User: The target is Darcynin 1, from Pseudomonadota.

Target sequence: MTAAKPPVFTLFMLLRSQPAWLALSRAERGAYVAAEVSPILARWPQVGLRFYDAEAFSGRCTDLMVFETADLQAYAFLIDALRDTAFLGRPYFEVLEIIPALEDGYKACEAAA

Starting minibinder: SLTPEEDLEQLADFLEQSGLSADESERAMYDYIAELKREADANPDDPEFAQSVSALESIILFQISISRRRRRR

This is the structural model for those sequences.
Amino acid sequence: MTAAKPPVFTLFMLLRSQPAWLALSRAERGAYVAAEVSPILARWPQVGLRFYDAEAFSGRCTDLMVFETADLQAYAFLIDALRDTAFLGRPYFEVLEIIPALEDGYKACEAAA
Amino acid sequence: SLTPEEDLEQLADFLEQSGLSADESERAMYDYIAELKREADANPDDPEFAQSVSALESIILFQISISRRRRRR
């Protein structure tokens, strides 16, 4: 019997940009993210990240941050840190929802049987 | 040899000191990642380095994308 490998979660964070973010210039946005957000993301590189523009498809959601990891504790620490920033904490983005998911969860269930 | 956090700090310091335009800074960020990816490809027996470069790439792509969108404003 081999130890079960921890499952990889995909966590879809649905965001809405706020007026305070939109009021910044592109240069100000870039400087802010480089100084206050990107270093936090880099502290937990085991949490994969992809970022998507949702404006063409959704009336409420402007952006998706998609996290992928088998280490949910690292994810929780990462989100905790991000929520302390103006990025997620206020006023730049509103977190509309976080949807955790497993790709092909039935396959992991069958392997565990 | 550098962690993704150390690489990111080094890149940020370079961009801050260089006085580059937004477009020039974006190009410099892409070039930095491309160089690290070439280094990772040249050292296939160090998969941890390739993973670190992949993580750094994702963060830099996020940084570029989130700052540049909504050109309409």

Advisor: All structures and binding outcomes here are computational predictions, not measurements.

User: What happens with binder substitutions phenylalanine 62 to tyrosine and glutamine 63 to asparagine?

Advisor: On the binder's third helix, Phe62 sits among target Val33, Val37, Leu41, Leu49, Phe51, Met65 and Phe87, while Gln63 hydrogen-bonds to target Ser38. The candidate comes out far behind in the prediction, with no reliable pose. A hydroxyl may suit that greasy pocket poorly, and asparagine may fall short of Ser38.

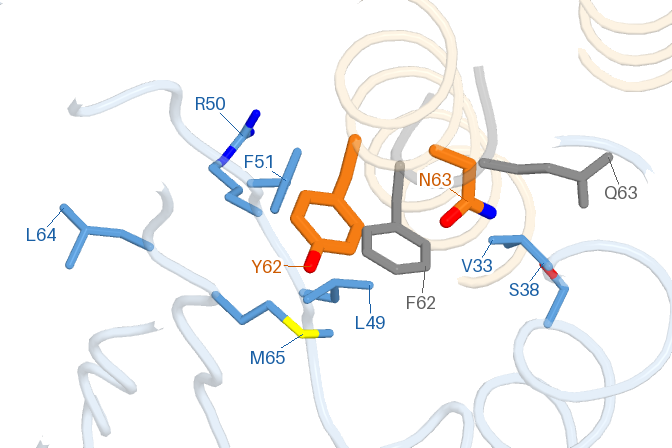
Phenylalanine 62 to tyrosine and glutamine 63 to asparagine, overlaid on the earlier pose near target Ser38 and Phe51, with old side chains gray, new ones orange and target residues blue. In every panel, a dashed line is a polar contact in that particular model; the discussion ignores those that don't recur across predictions.

User: What about glutamate 5 to lysine and serine 67 to aspartate?

Advisor: First-helix Glu5 touches target Ala42, and third-helix Ser67 touches target Arg29. This is a predicted loss. Lys5 only grazes Ala42, and Asp67 makes a backbone hydrogen bond with target Arg26. Binder Ser65 and Ile66 each lose an aromatic partner, suggesting the helix sits less snugly.

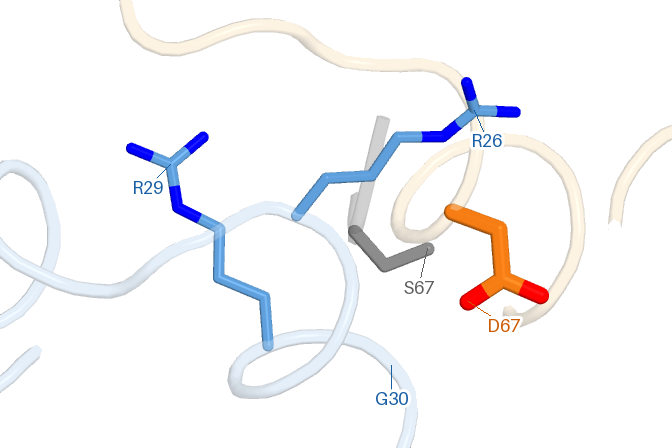
Serine 67 to aspartate, beside target Arg26 and Arg29.

User: Proline 4 to tyrosine and arginine 68 to glutamine?

Advisor: Binder Pro4 rests on target Pro45, and Arg68 brushes target Arg26. The candidate comes out behind in the prediction. Tyr4 adds target Ala42 and Gln68 remains peripheral, so the contacts leave the loss unexplained.

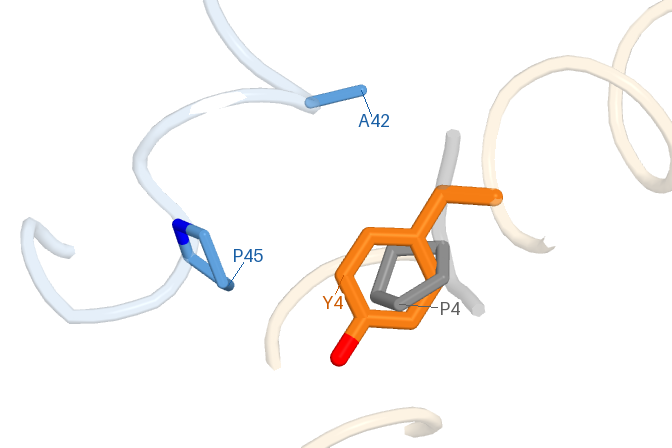
Proline 4 to tyrosine, with target Ala42 and Pro45.

User: Phenylalanine 62 to methionine and arginine 70 to tyrosine?

Advisor: Binder Phe62 fills the hydrophobic pocket, while Arg70, in the tail, touches target Leu22 and pairs with target Glu55. A much weaker binder is expected, and no dependable pose emerges. Losing the pocket's ring may matter, but either substitution could be responsible.

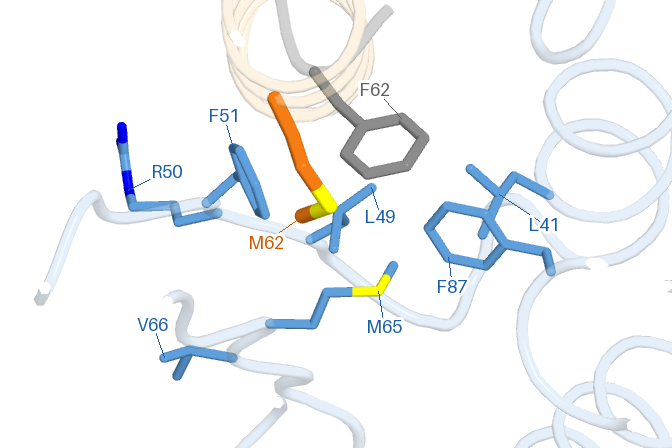
Phenylalanine 62 to methionine, overlaid on the earlier pose near target Leu41, Phe51 and Met65.

User: Alanine 22 to proline and arginine 70 to glycine?

Advisor: Second-helix Ala22 has no steady contact, and Arg70 has its salt bridge to target Glu55. The predicted gain is large, making this the working design. Pro22 lies against target Arg26 and Ala27. Gly70 gives up the bridge, but binder Ser67 and Arg69 gain backbone hydrogen bonds with target Arg29 and Trp21, respectively. Proline may steady its helix and glycine may let the tail settle, though their contributions cannot be separated.

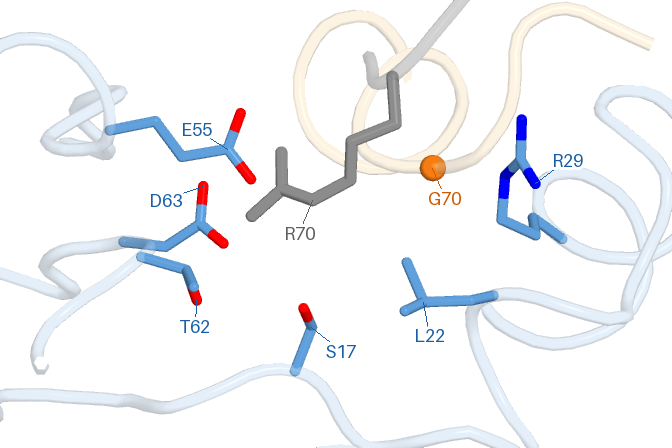
Arginine 70 to glycine, near target Leu22, Arg29 and Glu55.

User: Isoleucine 66 to methionine and arginine 68 to serine?

Advisor: Binder Ile66 nestles among target Trp21, Val33, Phe51, Phe87 and Phe93, and Arg68 lies against target Arg26 despite their like charges. The prediction puts this far behind the working design. Met66 keeps the same partners, but Ser68 hardly reaches Arg26, and binder Pro22 and Asp23 lose hold of it too. That loosened patch may explain the result.

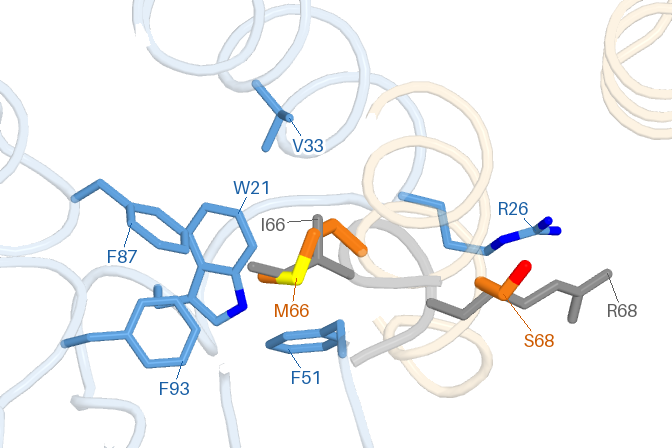
Isoleucine 66 to methionine and arginine 68 to serine, with target Trp21, Arg26 and Phe51.

User: Leucine 8 to glutamine and isoleucine 66 to tyrosine?

Advisor: First-helix Leu8 leans on target Ser38, and Ile66 occupies the aromatic cluster. A large predicted loss follows, without a trustworthy pose. Tyrosine may crowd the cluster, and glutamine removes nonpolar packing.

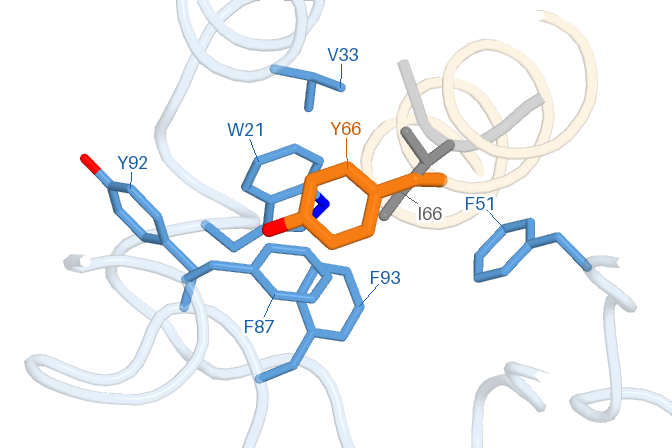
Isoleucine 66 to tyrosine, overlaid on the earlier pose among target Trp21, Phe51 and Phe93.

User: Glutamate 26 to leucine and phenylalanine 62 to methionine?

Advisor: Binder Glu26 forms a salt bridge with target Arg26, and Phe62 fills its pocket. This candidate is expected to be a weaker binder. Leu26 makes no steady contact, and binder Pro22 and Asp23 disengage. Met62 touches target Phe51, Met65 and Phe87 but misses Val33, Val37, Leu41 and Leu49, so it probably underfills the pocket.

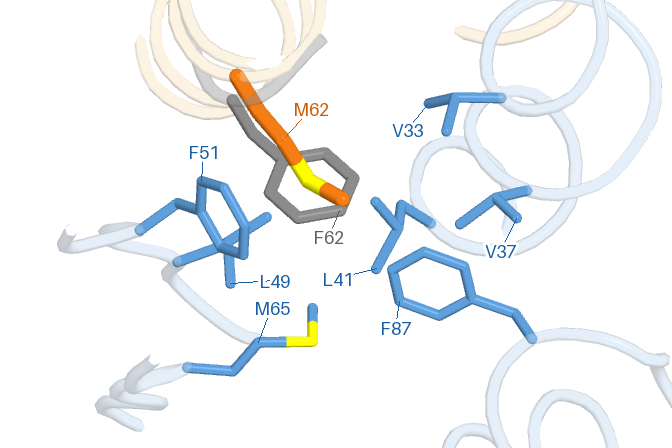
Phenylalanine 62 to methionine, among target Val37, Leu41, Phe51 and Met65.

User: Glutamine 63 to phenylalanine and serine 67 to alanine?

Advisor: Binder Gln63 touches target Val33 and Ala34 and bonds to Ser38, while Ser67 holds target Arg29. The candidate falls far behind in the prediction. Phe63 adds target Gly30 but cannot make the hydrogen bond, Ala67 only skims Arg29, and binder Pro22 and Asp23 let go. The bulky ring may be displacing the binder.

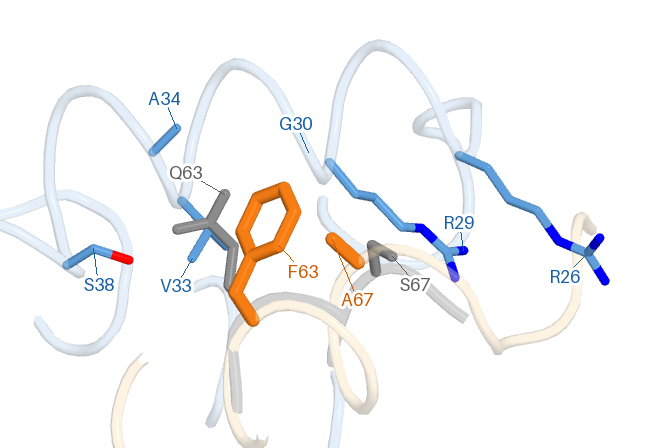
Glutamine 63 to phenylalanine and serine 67 to alanine, near target Arg29, Ala34 and Ser38.

User: Leucine 8 to phenylalanine and serine 67 to tyrosine?

Advisor: Binder Leu8 contacts target Ser38, and Ser67 contacts target Arg29. The result is a large predicted loss. Phe8 adds target Ala34, while Tyr67 trades Arg29 for Arg26, which binder Pro22 and Asp23 release. There may be too little room for these rings.

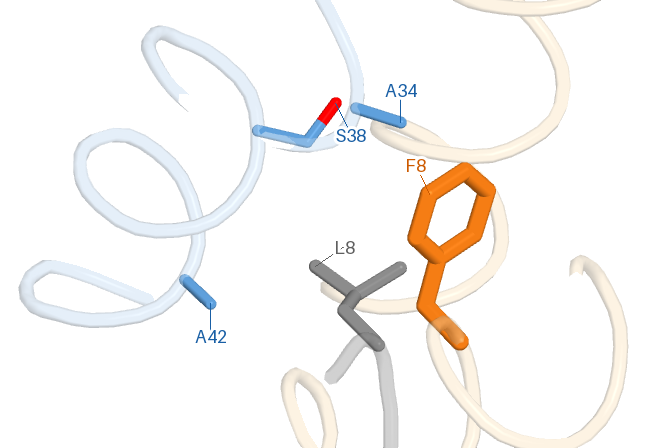
Leucine 8 to phenylalanine, beside target Ala34 and Ser38.

User: Isoleucine 59 to histidine and arginine 69 to histidine?

Advisor: Third-helix Ile59 covers target Ser38, Leu41 and Ala42. In the tail, Arg69 forms salt bridges with target Asp53, Glu55 and Asp63. Far weaker binding is predicted, with no reliable pose. Histidine is more polar than isoleucine, and shorter than arginine and mostly uncharged, so it plausibly suits neither site.

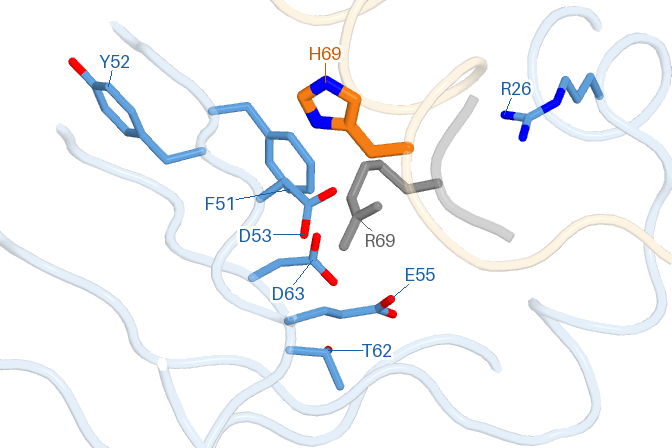
Arginine 69 to histidine, near target Asp53, Glu55 and Asp63.

User: Glutamate 5 to lysine and arginine 69 to leucine?

Advisor: Binder Glu5 lightly touches target Pro39, Ala42 and Arg43, and Arg69 engages the acidic patch. This comes out far behind in the prediction. Lys5 grazes Ala42, Leu69 merely brushes target Arg26, and binder Pro22 and Asp23 detach. Losing Arg69's salt bridges is the likeliest cause.

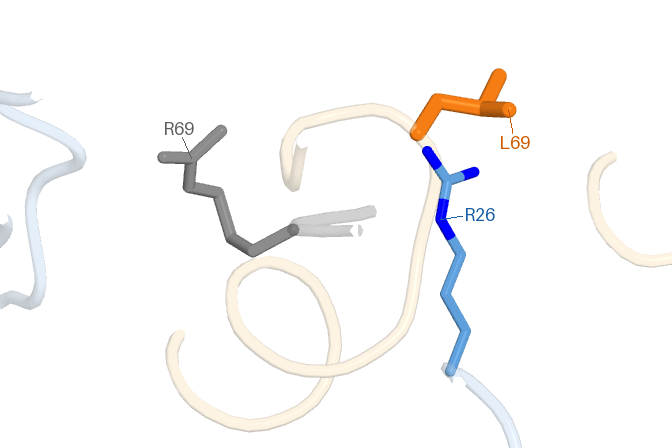
Arginine 69 to leucine near target Arg26, with the old binder overlaid on the new pose.

User: Glutamate 5 to aspartate and leucine 8 to lysine?

Advisor: Binder Glu5 skirts target Ala42 and Arg43, and Leu8 rests on target Ser38. The predicted loss is large, and the pose is uncertain. As with glutamine earlier, a polar residue at position 8 may disrupt packing, though Asp5 could contribute.

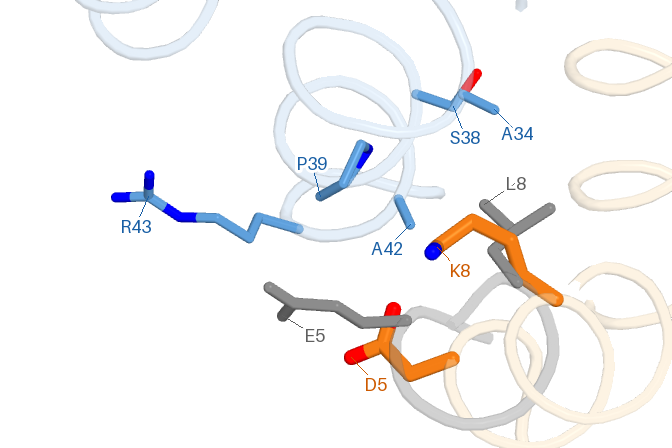
Leucine 8 to lysine and glutamate 5 to aspartate, near target Ser38, Ala42 and Arg43.

User: Alanine 55 to threonine and isoleucine 59 to alanine?

Advisor: Third-helix Ala55 meets target Pro45, and Ile59 sits on target Leu41 and its neighbors. A far weaker binder is expected, with no convincing pose. Ala59 probably leaves a gap, and threonine is less favorable in a helix than alanine.

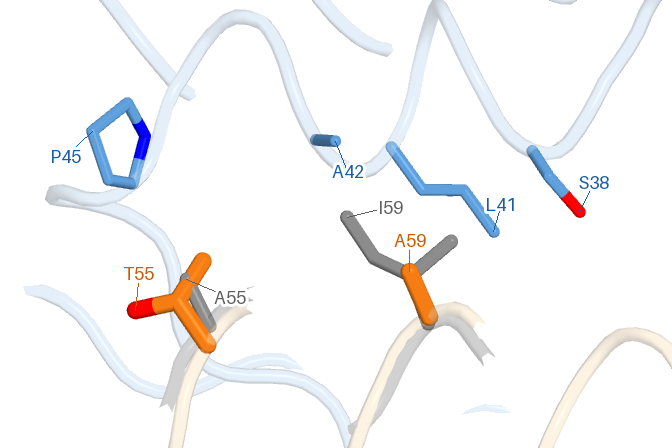
Isoleucine 59 to alanine and alanine 55 to threonine, with target Leu41, Ala42 and Pro45.

User: Alanine 12 to arginine and serine 67 to alanine?

Advisor: First-helix Ala12 scarcely reaches target Ala34, and Ser67 holds target Arg29. The candidate comes out ahead in the prediction and becomes the working design. Arg12 lies across target Ala34 and Ala35, probably helping through its length. Ala67 keeps both the packing and the backbone bond with Arg29, suggesting that the hydroxyl is dispensable and that Phe63 drove the earlier loss.

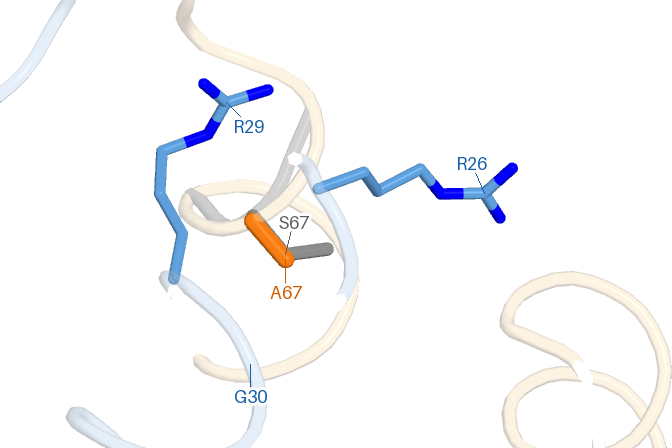
Serine 67 to alanine, beside target Arg26, Arg29 and Gly30.

User: Glutamine 63 to glutamate and arginine 69 to histidine?

Advisor: Binder Gln63 bonds to target Ser38, and Arg69 pairs with target Asp53, Glu55 and Asp63. This is a large predicted loss. Glu63 preserves glutamine's contacts, whereas His69 hydrogen-bonds to Asp63 but forms no salt bridges, which points to the missing charge. Binder Arg12 and Pro22 also lose packing.

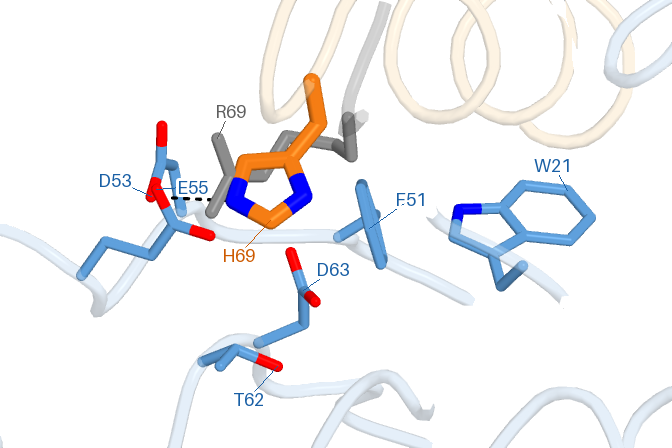
Arginine 69 to histidine, with target Trp21, Asp53, Glu55 and Asp63.

User: Which design is best overall?

Advisor: It carries alanine 12 to arginine, alanine 22 to proline, serine 67 to alanine and arginine 70 to glycine. It comes out far ahead of the start in the prediction, with a confidently modelled interface.

Final sequence: SLTPEEDLEQLRDFLEQSGLSPDESERAMYDYIAELKREADANPDDPEFAQSVSALESIILFQISIARRGRRR

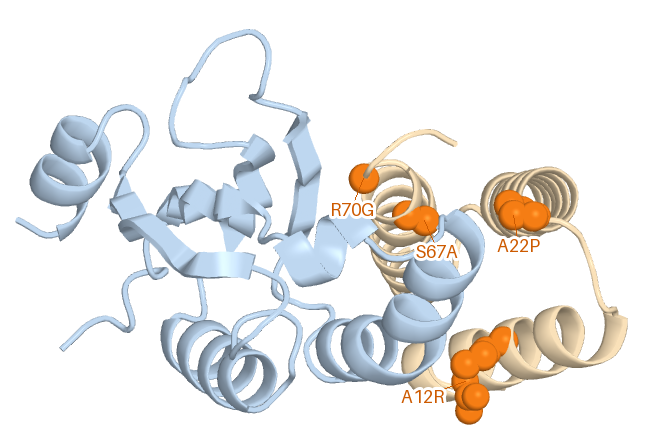
The whole final complex, with the target pale blue, the binder pale orange and substituted side chains as orange spheres.

User: What does this target want from a binder?

Advisor: The predictions favor a hydrophobic third-helix face: Ile59 against target Leu41, Phe62 filling the pocket, and Ile66 in the aromatic cluster. They also favor Gln63 bonding to target Ser38, a small residue at 67, and Arg69 reaching the acidic patch, followed by a flexible Gly70. Around this core, binder Leu8 and Arg12 cover the target helix bearing Ala34 and Ser38, while binder Pro22, Asp23 and Glu26 engage target Arg26.

They disfavor polar residues at binder position 8, shrinking or adding polarity at 59 and 62, large rings at 63, 66 and 67, and removing the charge at 69. Because the substitutions come in pairs, each single-position preference remains an inference.